# Mutational analysis of a minibinder against a Y3-like domain protein

The target was the glycan binding protein Y3-like domain-containing protein of *Coniochaeta* sp. 2T2.1.

Target sequence: MKLLTNPLALLSLLAAASSSVVEACYGSGIDWTSLTGGDVDGAIRHFCSNYATKTYSPRETVYHCYPFPENNSGDRLEISVHNNDSGGARGVIENECLWNLRHIKDSCTKGGDGPFGYFQYNFDPNSGRC

Starting minibinder sequence: QPKFSNMKEAVEYAIELLKKSKHPLAKILIEQLRKALKEYLNAKSLDEFERPKKSLYKLFLILYQISKAKNEDEQIKIMQTGFKEIEKLQ

Predicted starting complex, target first:
């Protein structure tokens, strides 16, 4: 008696589980360490909770610019998520948004981007106002 | 061929496939998938996000290998080997 019968569908599961969001760190921009007096993770939490956690149309981008620090906004944090699928609507879940952006911050001193499943995540600290 | 937007969709699809099976090992795999997904969704650190992701990859690999297995003895060996690897991640 076979437990399962469709190996091609099961390969799609493996693809979903093998994603890694850190592909490229930016070579330009400012370092996270040059940002003082603000809560970078607060921007991540706000973005994932208020903008990113939804269904994306094909090739849709959700973008937000956070004045930073929050109460003296000389710099900025730019965050985006893009649905790379030209043929289908795709849903972001909040925990993946949170940990993908945190992973980029922890791995890339000037921010970075990379794919996770169908999505492209971008997190970029920059000098200057939104 | 199904395409999954996120890990929750992938795990739910795997569980629905296993629910169609009458094989006694399907219940064990469903329980492991649910446990790993719960840990994944409730992560409080990058390690708590990445570790259950690795467990889910290994569970999906078990499902794929079982789908290719020639008999029940091979299926049991695949599960035993796979669960030992998952235990090492804990």

All structures and binding outcomes described here were predicted computationally rather than measured.

## 1. F60W

The F60W design ranked far worse than the starting sequence. Phe60, in binder helix 3, had rested against target Leu13, Leu14 and Ala17, whereas the mutant could not be placed reliably. The larger indole probably did not fit this hydrophobic patch.

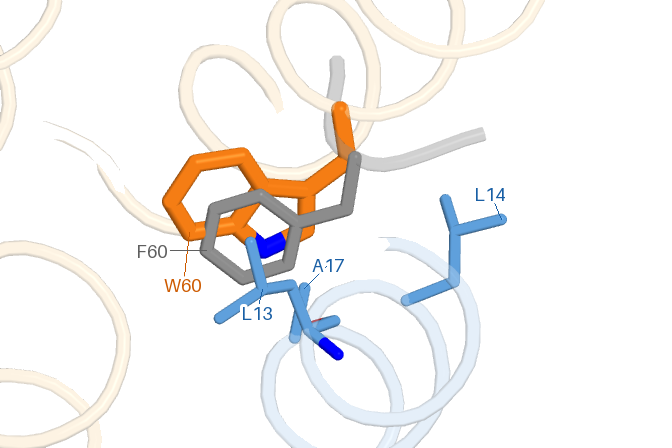
F60W beside target Leu13, Leu14 and Ala17, with the old side chain gray, the new one orange and target residues blue. Here and below, any dashes link polar atoms that lie close in one sampled model; the text counts only contacts that most of the models share.

## 2. M7R and Q75W

Combining M7R and Q75W sent computed binding sharply down and left the complex uncertain. Met7 in binder helix 1 had touched target Ala17 and hydrogen-bonded through its backbone to Glu96, while Gln75 in helix 4 only grazed the target's N-terminus. Either a charge beside Ala17 or the added bulk could have been responsible.

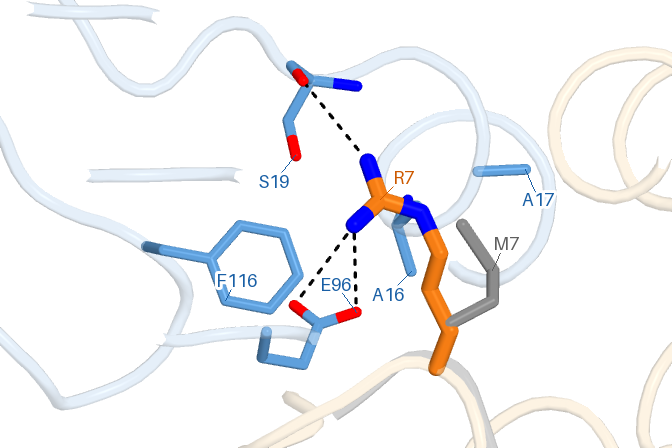
M7R near target Ala17, Glu96 and Phe116.

## 3. L41Q

L41Q was predicted to diminish binding greatly, and no dependable bound arrangement emerged. The marginal contacts of Leu41, in binder helix 2, with target Ile93 and Asn95 did not explain so large a loss. Leucine may instead have supported the binder's own fold.

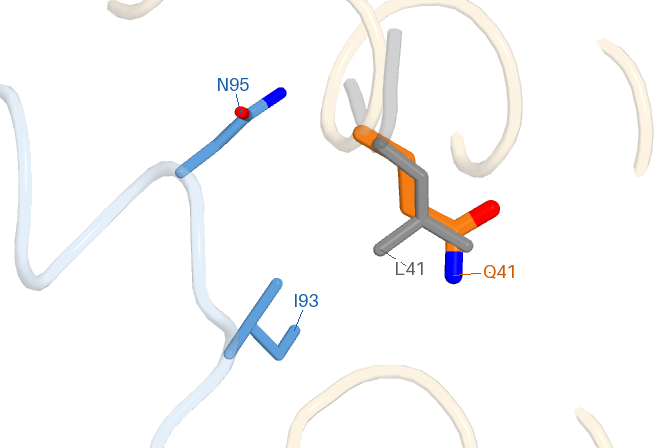
L41Q beside target Ile93 and Asn95.

## 4. F49I

With F49I, computed binding went far down. Phe49 in binder helix 3 had spanned target Asn95, Glu96 and Trp99, but isoleucine reached only Trp99. This surface apparently needed the breadth of a ring as well as hydrophobicity.

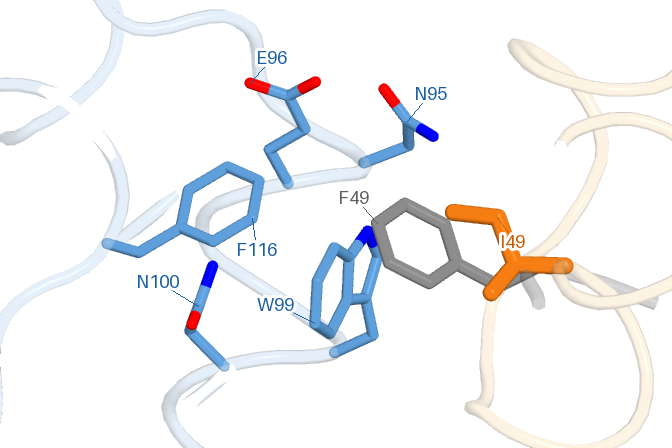
F49I facing target Asn95, Glu96 and Trp99.

## 5. P52G and Q75E

The design carrying P52G and Q75E ranked better and became the parent sequence. Binder Glu75 hydrogen-bonded to the backbone of target Leu3, which glutamine had only brushed, although binder Phe49 lost contact with target Asn95. Position 52 had no stable target contact with either residue, but removing proline may have relaxed helix 3. The two contributions could not be separated.

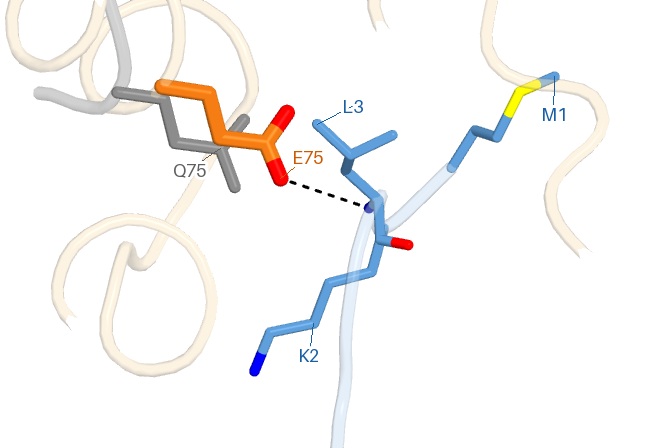
Q75E beside target Met1, Lys2 and Leu3.

## 6. A43E

A43E left computed binding essentially unchanged and was not retained. Alanine in this binder loop had skimmed target Trp99; glutamate met Glu94, Asn95 and Leu98 and made a backbone hydrogen bond to Arg102. Repulsion from target Glu94, along with contacts lost by binder Leu46 and Phe49, may have cancelled the gains.

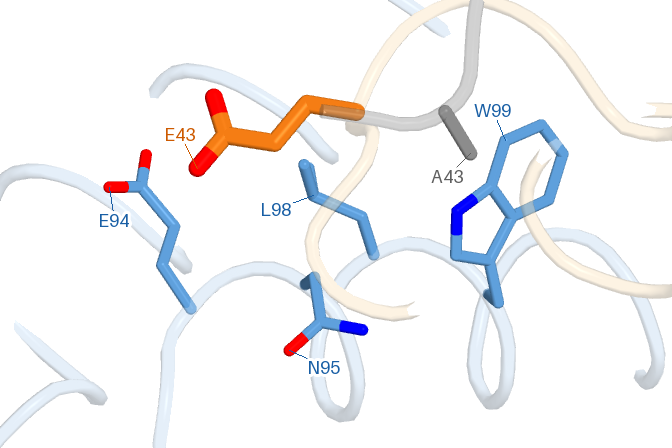
A43E near target Glu94, Asn95, Leu98 and Trp99, with the old binder laid onto the new pose.

## 7. S55T

S55T was predicted to boost binding and joined P52G and Q75E in the parent sequence. Neither residue at this helix 3 position touched the target consistently, so contacts did not explain the gain. Threonine's extra methyl group possibly improved packing within the binder.

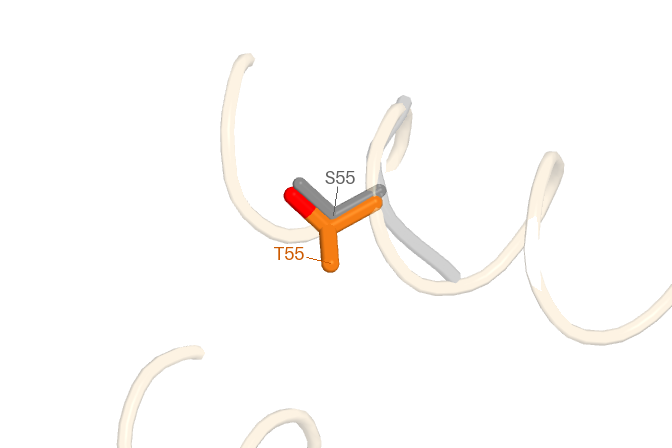
S55T, with no target residue close enough to draw.

## 8. L25M

The L25M design ranked level with the parent sequence and was set aside. Leu25 in binder helix 2 had scarcely reached target Leu3, and methionine made no lasting contact, suggesting that this interaction mattered little.

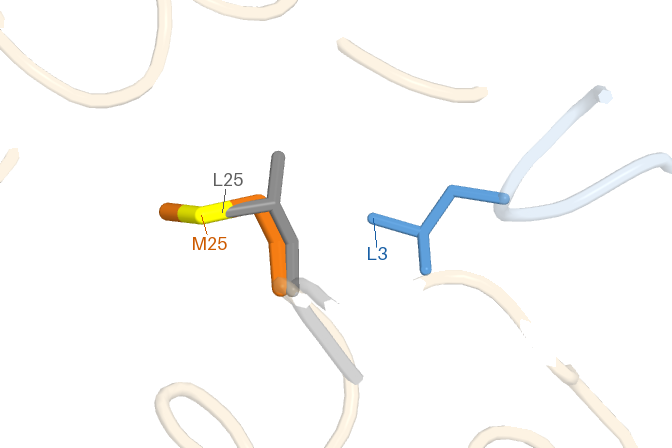
L25M near target Leu3.

## 9. Y57M

Computed binding held roughly steady with Y57M, which was not adopted. Tyr57 in binder helix 3 had covered target Leu14 and Ala17, and methionine kept only Ala17. A flexible nonpolar side chain seemed an adequate substitute for the ring.

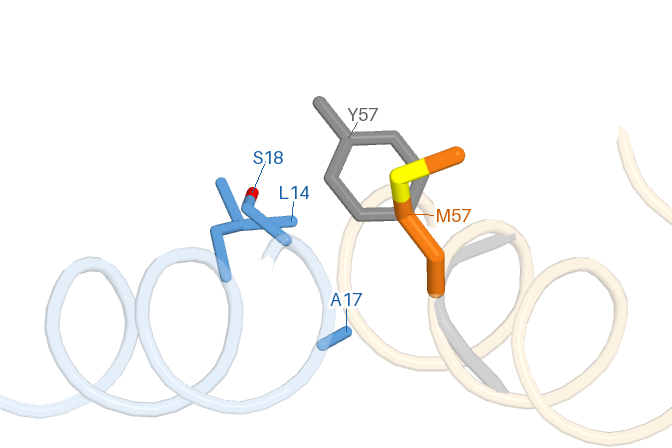
Y57M facing target Leu14, Ala17 and Ser18.

## 10. Q1W and Y57D

Together, Q1W and Y57D ranked worse than the parent sequence. The binder's first residue moved from target Leu8 and Ala9 to Ala15, Ala16, Phe116 and Gly117, and binder Pro2 and Lys3 lost their former contacts. Asp57 kept only target Ala17, as the tolerated methionine had. The cost could therefore have come from its charge on a nonpolar surface or from the rearranged N-terminus.

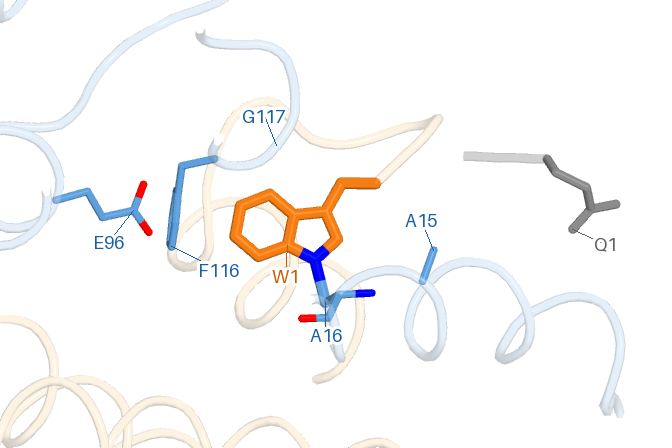
Q1W near target Ala15, Ala16, Phe116 and Gly117, with the old binder laid onto the new pose.

## 11. L41F

L41F brought computed binding down. Phenylalanine engaged target Ile93, Asn95 and Glu96 more fully than leucine had, but binder Ser5 lost its hydrogen bond to the backbone of target Gly91. Taken with L41Q, this suggested that both leucine's size and its nonpolar character mattered.

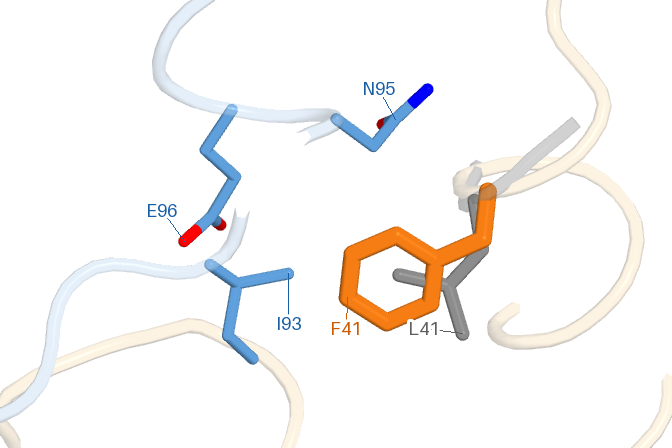
L41F against target Ile93, Asn95 and Glu96.

## 12. L41A and F49N

Pairing L41A with F49N was predicted to diminish binding severely and gave no reliable complex. The mutations removed hydrophobic bulk near target Ile93, Asn95, Glu96 and Trp99. Both binder positions had been sensitive individually, so either could have contributed.

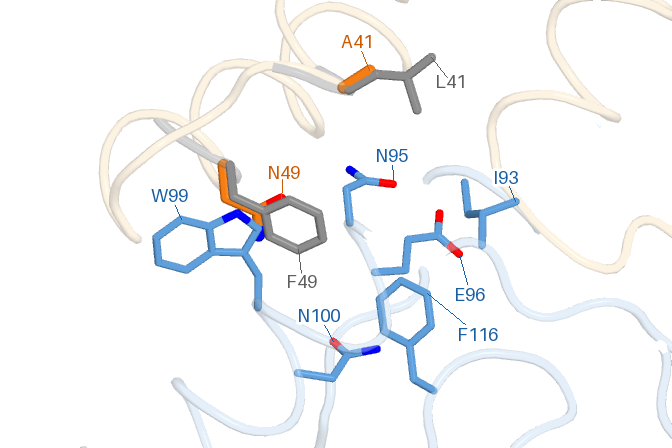
F49N and L41A near target Ile93, Asn95, Glu96 and Trp99, with the variant laid onto the earlier design's pose.

## 13. A69I

The A69I design ranked worse. Ala69, in a binder loop, had formed a backbone hydrogen bond to target Lys2, whereas isoleucine made no persistent contact. The binder shifted, gaining salt bridges to target Asp85 and Arg90 but losing contacts from its N-terminus to Ala9, Ser12 and Tyr118. A branched side chain may have distorted the loop.

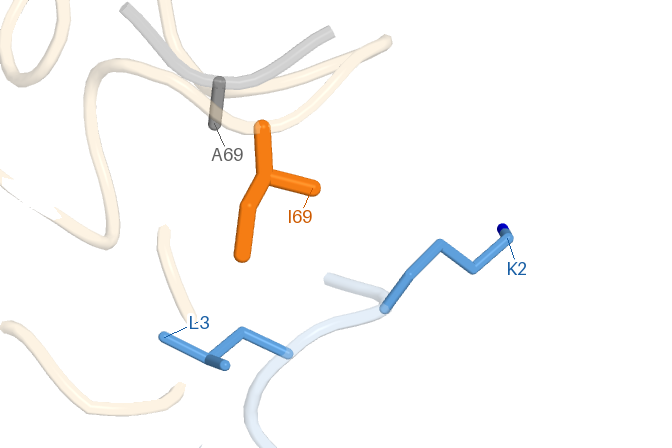
A69I near target Lys2 and Leu3, with the old binder laid onto the new pose.

## 14. Q1N

Q1N made little difference to computed binding and was not kept. Binder Gln1 had touched target Leu8 and hydrogen-bonded to the Ala9 backbone, while the shorter asparagine only grazed them. These terminal contacts appeared dispensable.

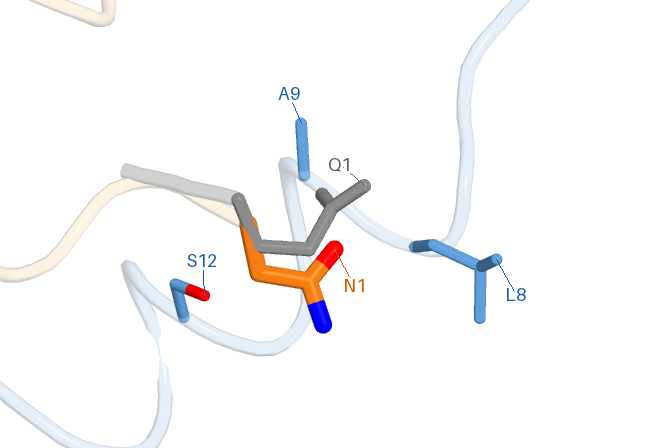
Q1N beside target Leu8, Ala9 and Ser12.

## 15. K53I

Computed binding went down steeply with K53I. Lys53 in binder helix 3 had hydrogen-bonded to target Ser20 and the Ser19 backbone while lying against Phe116. Isoleucine preserved only the Phe116 contact, and binder Lys3 also left target Tyr118. Lysine's long reach and terminal amino group were probably what the site required.

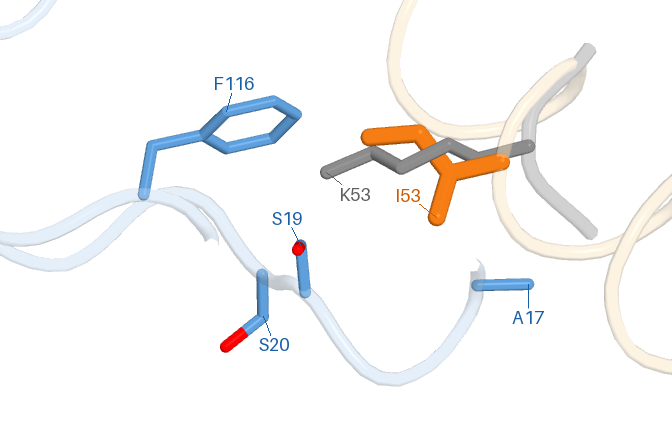
K53I near target Ser19, Ser20 and Phe116.

## 16. S67T and K68Q

The design with S67T and K68Q ranked alongside the parent sequence and did not replace it. In binder helix 3, Thr67 kept target Leu4 and exchanged Pro7 for Leu10, while position 68 stayed peripheral. Hydrogen bonds from binder positions 67, 69 and 75 to target Lys2 and Leu3 disappeared, so they were perhaps inessential or offset by the new packing.

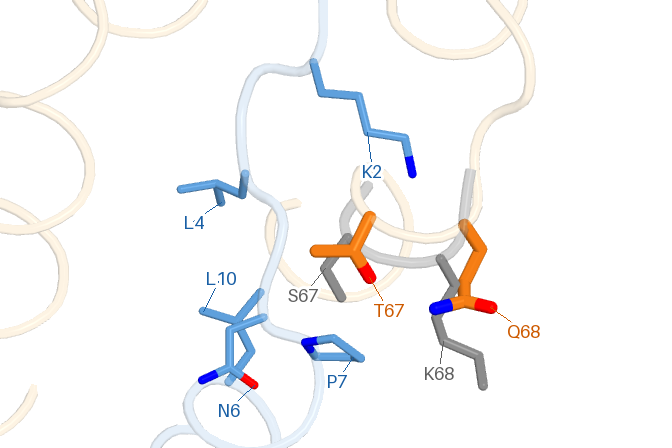
S67T and K68Q near target Lys2, Leu4, Pro7 and Leu10.

## 17. M7F and Y64W

M7F and Y64W were jointly predicted to diminish binding. Binder Phe7 added target Ala16 and Phe116 to methionine's contacts, and Trp64 in helix 3 retained tyrosine's partners, target Pro7, Leu10, Leu11 and Leu14. Binder Ala14, however, separated from target Leu13, hinting that one or both larger side chains disturbed the close fit.

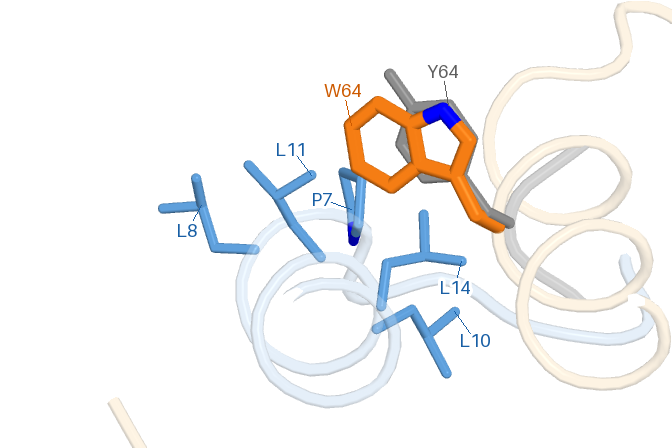
Y64W against target Pro7, Leu10, Leu11 and Leu14.

## 18. A14V and L25F

With A14V and L25F, computed binding went down. Ala14 in binder helix 1 had nestled against target Leu13, whereas valine merely brushed Leu10; Phe25 remained at the fringe of target Leu3. Contacts along the binder's N-terminal loop also rearranged. Crowding at position 14 was plausible, although neither mutation was tested alone.

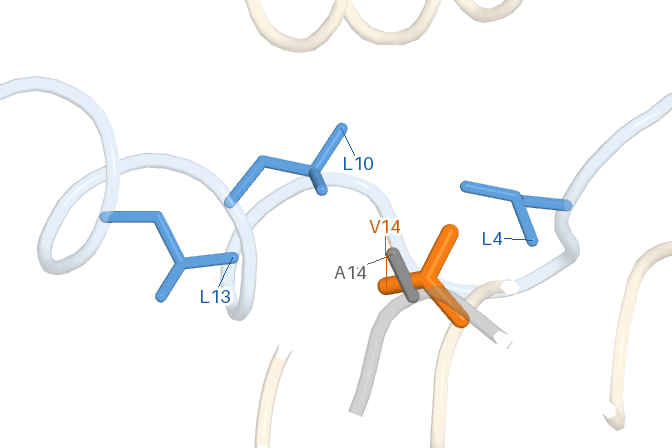
A14V near target Leu4, Leu10 and Leu13.

## The resulting design and the target's preferences

The best design carried P52G, S55T and Q75E and ranked far better than the starting sequence, with a confidently predicted interface.

Final sequence: QPKFSNMKEAVEYAIELLKKSKHPLAKILIEQLRKALKEYLNAKSLDEFERGKKTLYKLFLILYQISKAKNEDEEIKIMQTGFKEIEKLQ

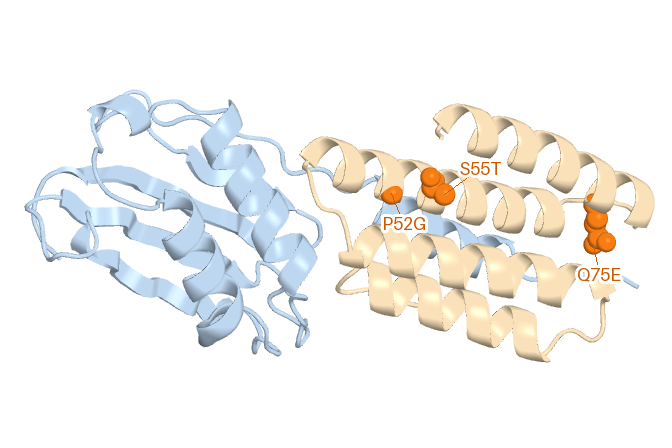
The final complex, with the target pale blue, the binder pale orange and the mutated side chains as orange spheres.

The predictions favored a close hydrophobic fit around the target's leucine-rich N-terminal region, supplied by binder Phe4, Met7, Ala14, Leu18, Phe60, Leu61, Leu63, Tyr64 and Ile66, with tyrosine or methionine at position 57. They also favored aromatic Phe49, alongside Tyr40 and Leu46, against the target helix bearing Glu96 and Trp99, leucine at position 41, and a long hydrogen-bond donor at position 53 for target Ser19 and Ser20.

The gains came outside this core, from Thr55 and from Gly52 combined with Glu75. The predictions disfavored enlarging binder Phe60 or Ala69, replacing Leu41, and removing the ring of Phe49 or the amino group of Lys53. Paired mutations argued more tentatively against bulk at positions 7, 14 and 64 and charge at positions 7 and 57. Additional contacts alone were no assurance of better computed binding.